# Reviewing an antibody Fv against a halobacterial output domain

The target is a halobacterial output domain-containing protein from the Halorubraceae, and the sequence used may be just one domain of it. The site is an acidic surface of short helical stretches and adjoining loops.

Target sequence: MSVTATGHAESPSQAVVEAVAEREGVDPTDLTVPLYDAVDPEALDAVVQEALKYDDPSFRIEFRYYGYTISVSADGSVEVSETA

Starting Fv: VH: EVQLQESGPSLVKPSQTLSLTCSVTGDSVTSDYWSWIRKFPGNKLEYMGYINYEGSTYYHPSLKSRISITRDTSKNQYYLQLNSVTTEDTATYYCASYSEIVWGAGTTVTVSS VL: DIVLTQSPATLSVTPGDSVSLSCRASQSIDFYLHWYQQKSHESPRLLIKYASILVSGIPSRFSGSGSGTDFTLSINSVETEDFGMYFCQQQFSKNETFGGGTKLEIK

Backbone model:
């Protein structure tokens, strides 16, 4: 089942963690796999912030985290989907 | 409840290898990220690295050439090996869990001739 | 590396005073900030996890606030048992880092 979550987080990395936690039905602080093992959160935040400056609607970063496929768009929105 | 206990020598000579054991109870060593942290004289703390669920490791860049973190799942233990120690490696060494944010009691290691 | 700067380095107070300790990160670490107390010859004691969650068994006079780069540990009505060192730790990046500490001492 694919679930799309729009985060209210201040950063892309925080939005990813919140979206995955929502999908898992737990608090973000209860996740047992740190985001930094799947993606560099400093780099993720920096690249998305840079993409926002240029307003590139085709920009996406995709990676695997917590057993999901995560897609982050230039506006910082996060899509969480089951891996096919 | 997760508990961690460090064990190993309290005195190591310069140029030797420091070897420490962390014994884990209340959880499996394959169920978390397990870290080594050390505290120097003067109370400065340094994160050394971790070993995760799958046995993959991360090491602090300043230690990468000298450090090894391994585990033995049958004993529910994980280990620190630090090669070519100097007096600057004198510290209290702690093991710690990521998800529970729990530390061991610590073991003090002095590196001295 | 993400630098955590704690201030003040030393805080001298009388029991009963209320105090605030600062931890400032060189870049955003979201809520991945933990606070510890460490007394002489003891291991660190976790007080607050994830910036604001009080750890079970820790007295309610301790509280944490902040997110992003500016974090505060507050102690309402300091007791004599509270004197010691206080550290912050970030777990945002793989290369976790610690603050330099604040020494809370009796005036």
């Amino acid at each position: 089942m694919s679930v799309t979550a729009t985060g209210h987080a201040e950063s892309p990395s925080q939005a990813v963690v919140e979206a995955v936690a929502e999908r898992e039905g737990v608090d973000p602080t209860d996740l047992t796999v740190p985001l930094y093992d799947a993606v560099d959160p400093e780099a993720l935040d920096a690249v998305v912030q840079e993409a926002l400056k240029y307003d590139d609607p085709s920009f996406r970063i995709e990676f695997r985290y917590y057993g999901y496929t995560i897609s982050v768009s230039a506006d910082g929105s996060v899509e969480v989907s089951e891996t096919a | 409840e997760v508990q961690l206990q460090e064990s190993g020598p309290s005195l190591v000579k310069p140029s030797q290898t420091l070897s420490l054991t962390c014994s884990v109870t209340g959880d499996s060593v394959t169920s978390d990220y397990w870290s080594w942290i050390r505290k120097f004289p003067g109370n400065k703390l340094e994160y050394m690295g971790y070993i995760n669920y799958e046995g993959s490791t991360y090491y602090h860049p300043s230690l990468k050439s000298r450090i090894s973190i391994t585990r033995d799942t049958s004993k529910n233990q994980y280990y620190l090996q630090l090669n070519s120690v100097t007096t600057e490696d004198t510290a209290t060494y702690y093991c710690a869990s990521y998800s529970e944010i729990v530390w061991g009691a610590g073991t003090t290691v002095t590196v001295s001739s | 590396d993400i630098v955590l700067t704690q201030s003040p380095a030393t805080l001298s107070v009388t029991p009963g005073d209320s105090v605030s300790l600062s931890c400032r990160a060189s870049q955003s670490i979201d809520f991945y900030l933990h606070w510890y107390q460490q007394k002489s010859h003891e291991s660190p004691r976790l007080l607050i996890k994830y910036a604001s969650i009080l750890v079970s068994g820790i007295p309610s006079r301790f509280s944490g606030s902040g997110s992003g780069t500016d974090f505060t540990l507050s102690i309402n009505s300091v007791e004599t048992e509270d004197f010691g060192m206080y550290f912050c730790q970030q777990q945002f990046s793989k290369n976790e880092t610690f603050g330099g500490g604040t020494k809370l001492e009796i005036k």

Residues are numbered sequentially along each chain, not by an antibody scheme. Binder residues are marked VH or VL, and all others belong to the target. Every structure and binding effect here comes from a prediction model, with nothing measured in the laboratory.

At the start, VH lies against the target from Thr32 to Asp37, while VL reaches Ser11 to Gln14, Pro28, Thr29, Tyr36, Pro41 and Glu42. Each mutant is made from, and compared with, the working design, meaning the best so far.

## VL Tyr32 to Gly

Replacing VL Tyr32 with Gly is expected to give a much weaker binder. The tyrosine only grazes Val17, yet without it the complex cannot be modelled reliably. Its ring may support CDR-L1 or neighbouring side chains.

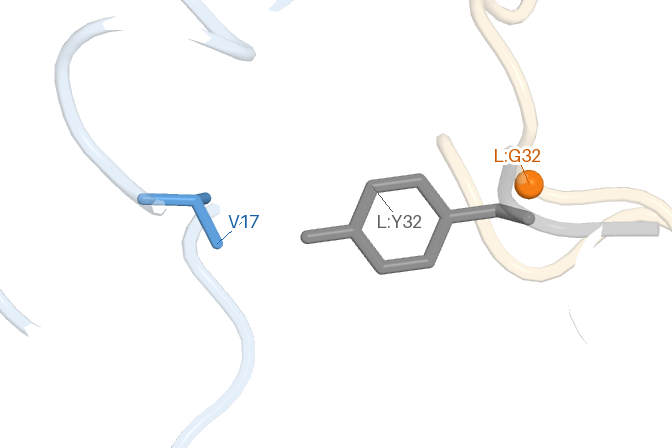
VL Tyr32 to Gly near Val17, with the old side chain gray, the new one orange and target residues blue. In every panel, a dashed line is a polar contact in that particular model; the text goes by what most predictions agree on, which may be fewer bonds.

## VL Tyr32 to Leu

With Leu in place of VL Tyr32, computed binding goes down. The faint touch on Val17 gives way to no consistent target contact. Leucine costs less than glycine, suggesting that hydrophobic bulk partly substitutes for the ring.

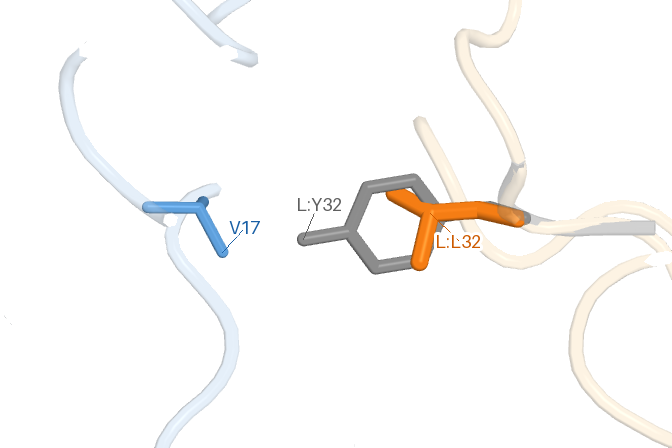
VL Tyr32 to Leu, shown with Val17.

## VL Tyr50 to Asn

The VL Tyr50 to Asn mutant is expected to be a weaker binder. Both residues rest against Thr29, but VH Tyr50 and VH Asn52 lose their hydrogen bonds to Asp37. The smaller side chain may let the whole Fv shift.

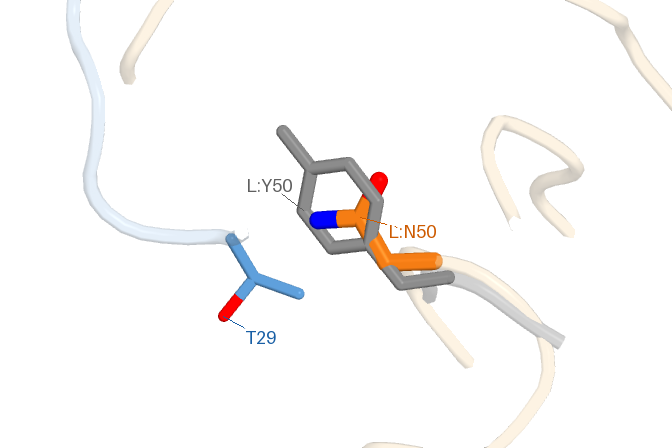
VL Tyr50 to Asn beside Thr29.

## VH Tyr33 to Trp

Computed binding falls sharply when VH Tyr33 becomes Trp. Tyrosine lies against Val33, Pro34 and Asp37 and hydrogen-bonds to Asp37, whereas the mutant's placement is uncertain. The larger indole probably cannot reproduce that fit and bond together.

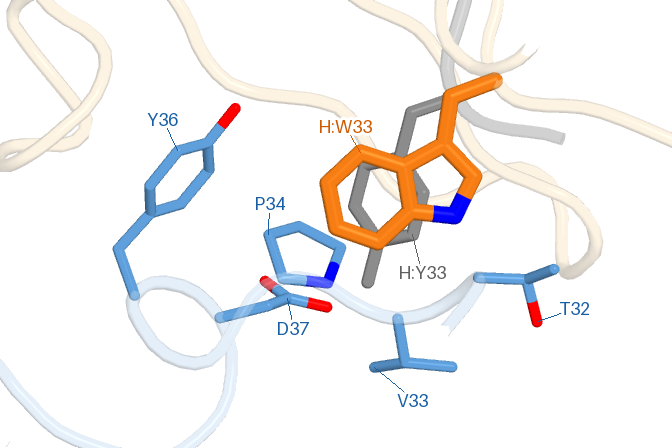
VH Tyr33 to Trp, overlaid on the earlier pose, with Val33, Pro34 and Asp37.

## VH Tyr98 to Phe

Changing VH Tyr98 to Phe lowers computed binding. The ring keeps its contact with Pro34 and adds Thr32, so the contacts do not explain the decline. The missing hydroxyl may have a role beyond direct target bonding.

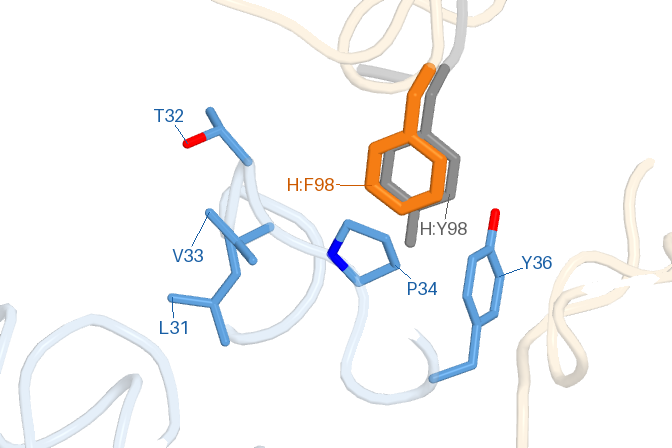
VH Tyr98 to Phe near Thr32 and Pro34.

## VL Phe31 to His

VL Phe31 to His is expected to make a far weaker binder. Phenylalanine covers Gln14, Pro28 and Thr29, while histidine yields no dependable binding mode. A smaller, more polar ring seems poorly suited to the nonpolar faces of those residues.

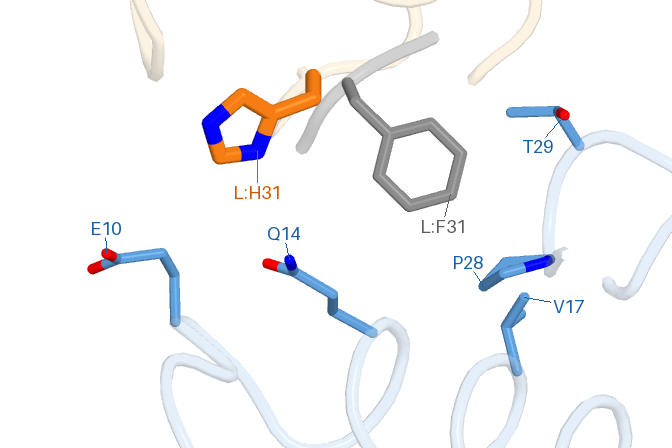
VL Phe31 to His among Gln14, Pro28 and Thr29.

## VH Tyr33 to Asp

With Asp replacing VH Tyr33, computed binding drops steeply. The model no longer places the Fv with any certainty. Aspartate removes the ring from Val33 and Pro34 and would bring negative charge toward Asp37. Taken with Trp, this suggests a need for tyrosine's particular shape and hydroxyl.

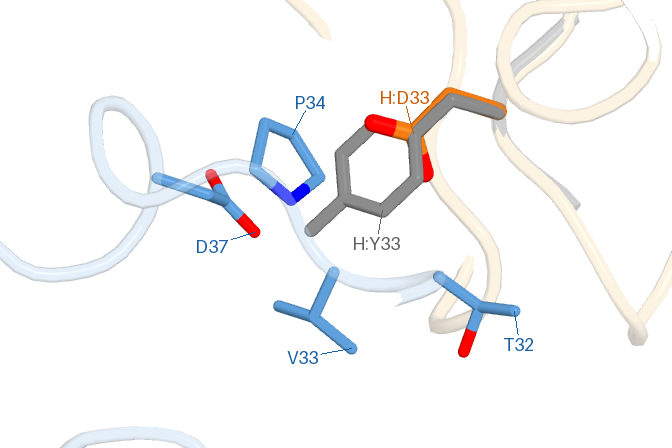
VH Tyr33 to Asp, overlaid on the earlier pose, with Val33, Pro34 and Asp37.

## VL Asp30 to His

Computed binding goes up when VL Asp30 becomes His. Aspartate hydrogen-bonds to Ser11, Ser13 and the Gln14 backbone, but sits near the like charge of Asp45. Histidine gives up those bonds and stays against Gln14, while VH Tyr50 gains contact with Asp37. Relief of repulsion plausibly outweighs the lost bonds. VL His30 enters the working design.

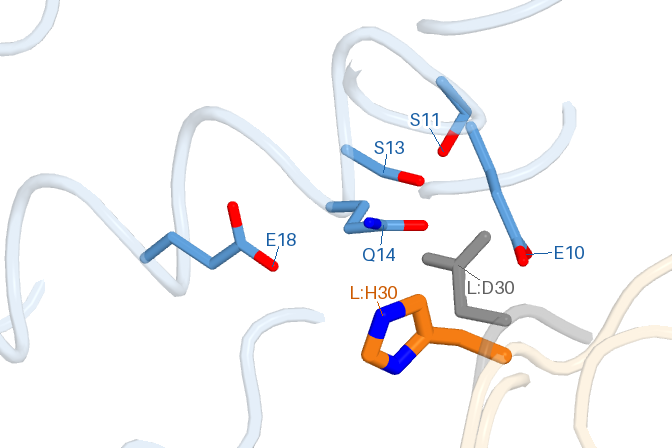
VL Asp30 to His with Glu10, Ser11, Ser13 and Gln14.

## VL Lys94 to Arg

The VL Lys94 to Arg mutant is expected to be a stronger binder. Both side chains lie along Tyr36, but arginine also hydrogen-bonds to its backbone. The guanidinium group keeps the positive charge and offers more donors, which probably accounts for the gain. This replacement is carried forward.

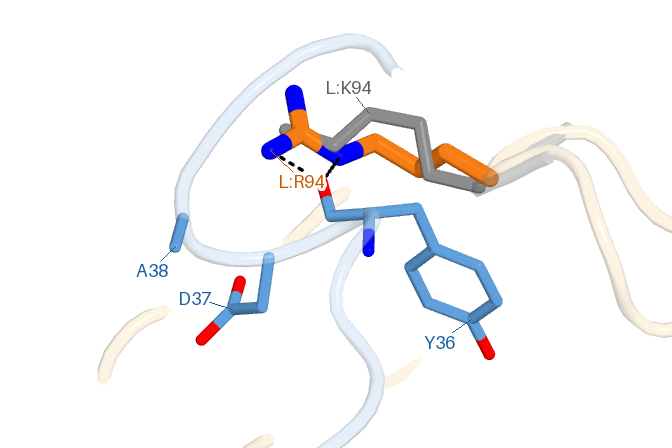
VL Lys94 to Arg beside Tyr36 and Asp37.

## VL Phe31 to Tyr

VL Phe31 to Tyr leaves computed binding about the same. Phenylalanine now touches Pro28 and Thr29, and tyrosine keeps only Thr29. VL Arg94 gains a salt bridge to Asp37, without a net benefit. The working design retains Phe.

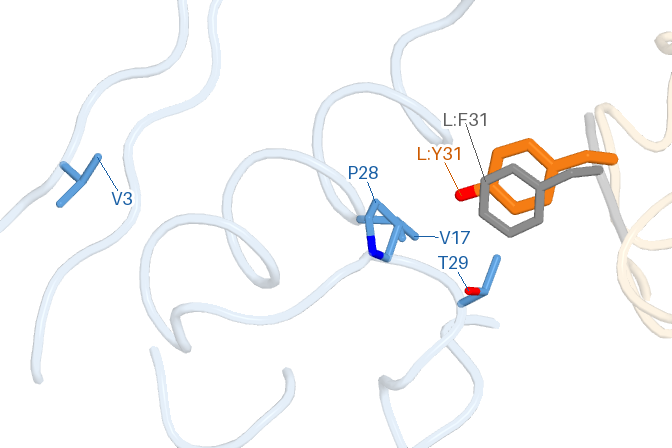
VL Phe31 to Tyr near Pro28 and Thr29.

## VL Arg94 to Met

Swapping VL Arg94 for Met is expected to give a much weaker binder. The mutant has no reliable docked position, and methionine cannot supply arginine's hydrogen bond to the Tyr36 backbone. Lysine also lacks that bond yet supports a complex, so positive charge probably matters in itself.

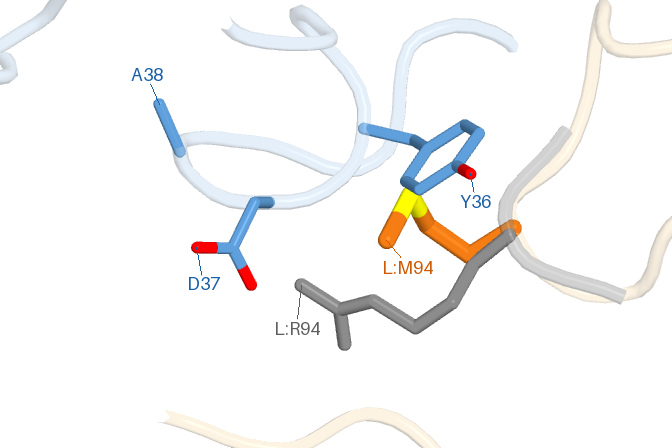
VL Arg94 to Met, overlaid on the earlier pose, with Tyr36 and Asp37.

## VL Gln91 to Leu

With VL Gln91 changed to Leu, computed binding rises. Either residue only brushes Tyr36, and VH Ser99 loses its contact with Thr32, so target contacts leave the gain unexplained. A nonpolar side chain may fit better among the binder's own loops. VL Leu91 joins the working design.

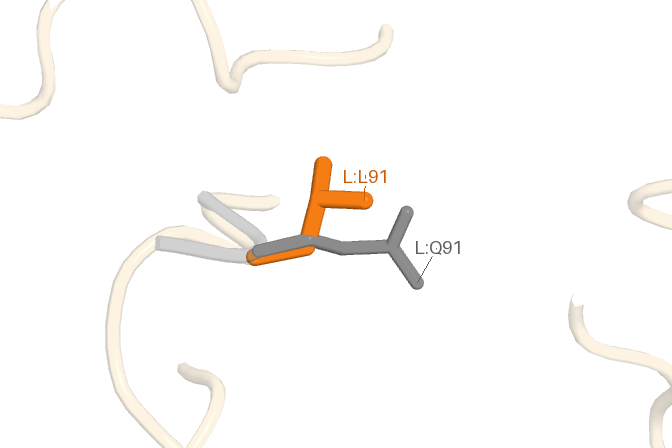
VL Gln91 to Leu, with no target residue close enough to draw.

## VL Phe31 to Tyr

Tried in the updated working design, VL Phe31 to Tyr again makes little difference to computed binding. Both rings rest on Thr29. Given the histidine result, the six-membered ring appears important and the hydroxyl optional. Phe stays.

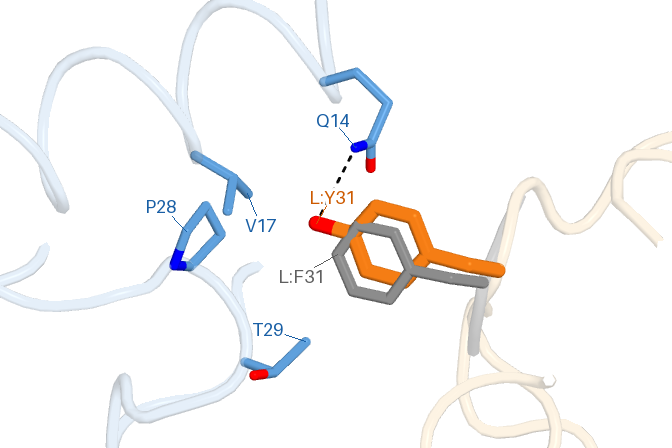
VL Phe31 to Tyr with Gln14, Pro28 and Thr29.

## VL Tyr32 to Lys

The VL Tyr32 to Lys mutant is expected to be a far weaker binder. Tyrosine skims Gln14 and Val17, and with lysine the predicted arrangement becomes unreliable. Gly, Leu and Lys together suggest that this position needs uncharged bulk, preferably a ring, despite the acidic target.

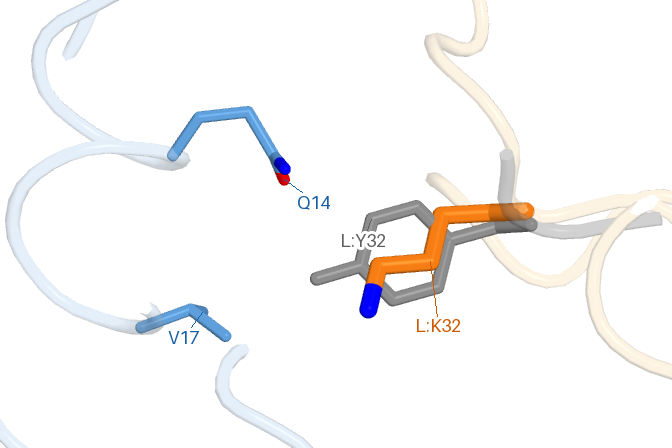
VL Tyr32 to Lys, overlaid on the earlier pose, with Gln14 and Val17.

## VL Ser93 to Thr

Computed binding is essentially unchanged by VL Ser93 to Thr. Serine barely reaches Tyr36 and Glu42. Threonine settles against Glu42 as VL Phe92 loses that contact, apparently an even trade. Ser is retained.

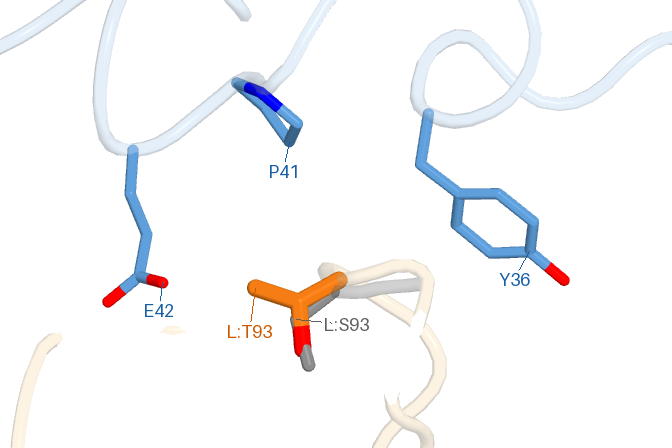
VL Ser93 to Thr near Tyr36, Pro41 and Glu42.

## VL Leu91 to Glu

VL Leu91 to Glu sends computed binding far down. Glutamate presses against Tyr36, which leucine only brushes, so closer contact is not enough. Leu ranks above Gln and far above Glu, consistent with a sheltered position that disfavors polarity and especially negative charge.

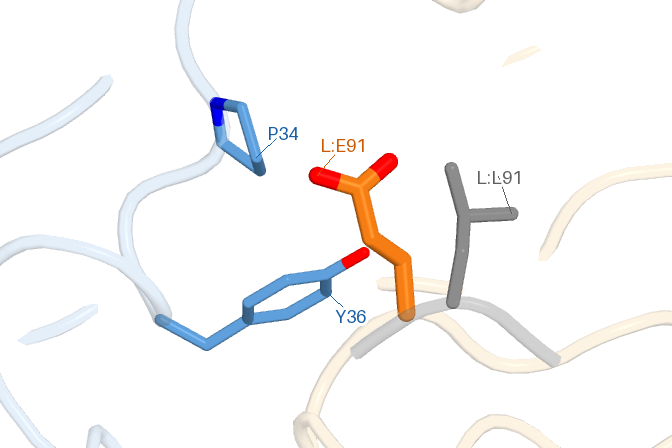
VL Leu91 to Glu with Pro34 and Tyr36.

## The final design and what the target wants

The best design combines VL Asp30 to His, VL Lys94 to Arg and VL Gln91 to Leu. It is expected to be a much stronger binder than the starting Fv, and its interface is modelled with confidence.

Final Fv: VH: EVQLQESGPSLVKPSQTLSLTCSVTGDSVTSDYWSWIRKFPGNKLEYMGYINYEGSTYYHPSLKSRISITRDTSKNQYYLQLNSVTTEDTATYYCASYSEIVWGAGTTVTVSS VL: DIVLTQSPATLSVTPGDSVSLSCRASQSIHFYLHWYQQKSHESPRLLIKYASILVSGIPSRFSGSGSGTDFTLSINSVETEDFGMYFCQQLFSRNETFGGGTKLEIK

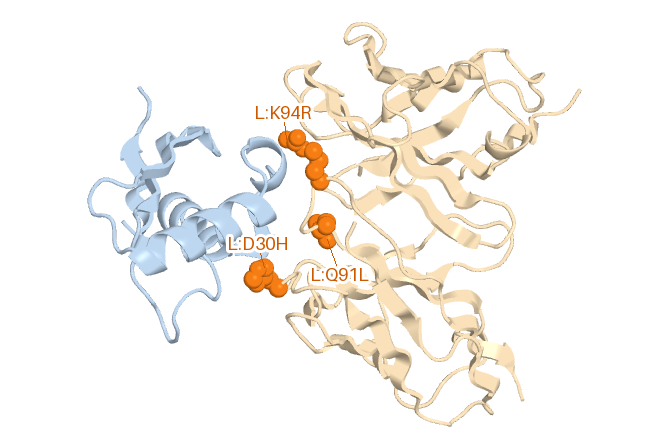
The final complex, with the target pale blue, the binder pale orange and side chains that differ from the start as orange spheres.

The predictions favor hydrogen bonds and aromatic contacts around Pro34, Tyr36 and Asp37. VH Tyr33, VH Tyr50 and VH Asn52 bond to Asp37, and VH Tyr98 covers Thr32 and Pro34. VL Arg94 bonds to the backbone of Tyr36 and Asp37, and VL Glu96 bonds to Tyr36. VH positions 33 and 98 do best as tyrosine, and VL position 94 as a positively charged donor.

Against Thr29, the models prefer Phe or Tyr at VL position 31 and Tyr at VL position 50. VL His30 suits the edge of the site, where it finally bonds to Glu10 and Ser11. VL Gln27 and VL Phe92 meet Glu42, though neither is varied here. VL Tyr32 and nonpolar VL Leu91 are favored despite scant target contact.

The predictions argue against acids at VH position 33 and VL positions 30 and 91, and against shrinking the aromatic side chains. Positive charge appears useful where it has a suitable partner, as at VL position 94, and is best avoided at VL position 32.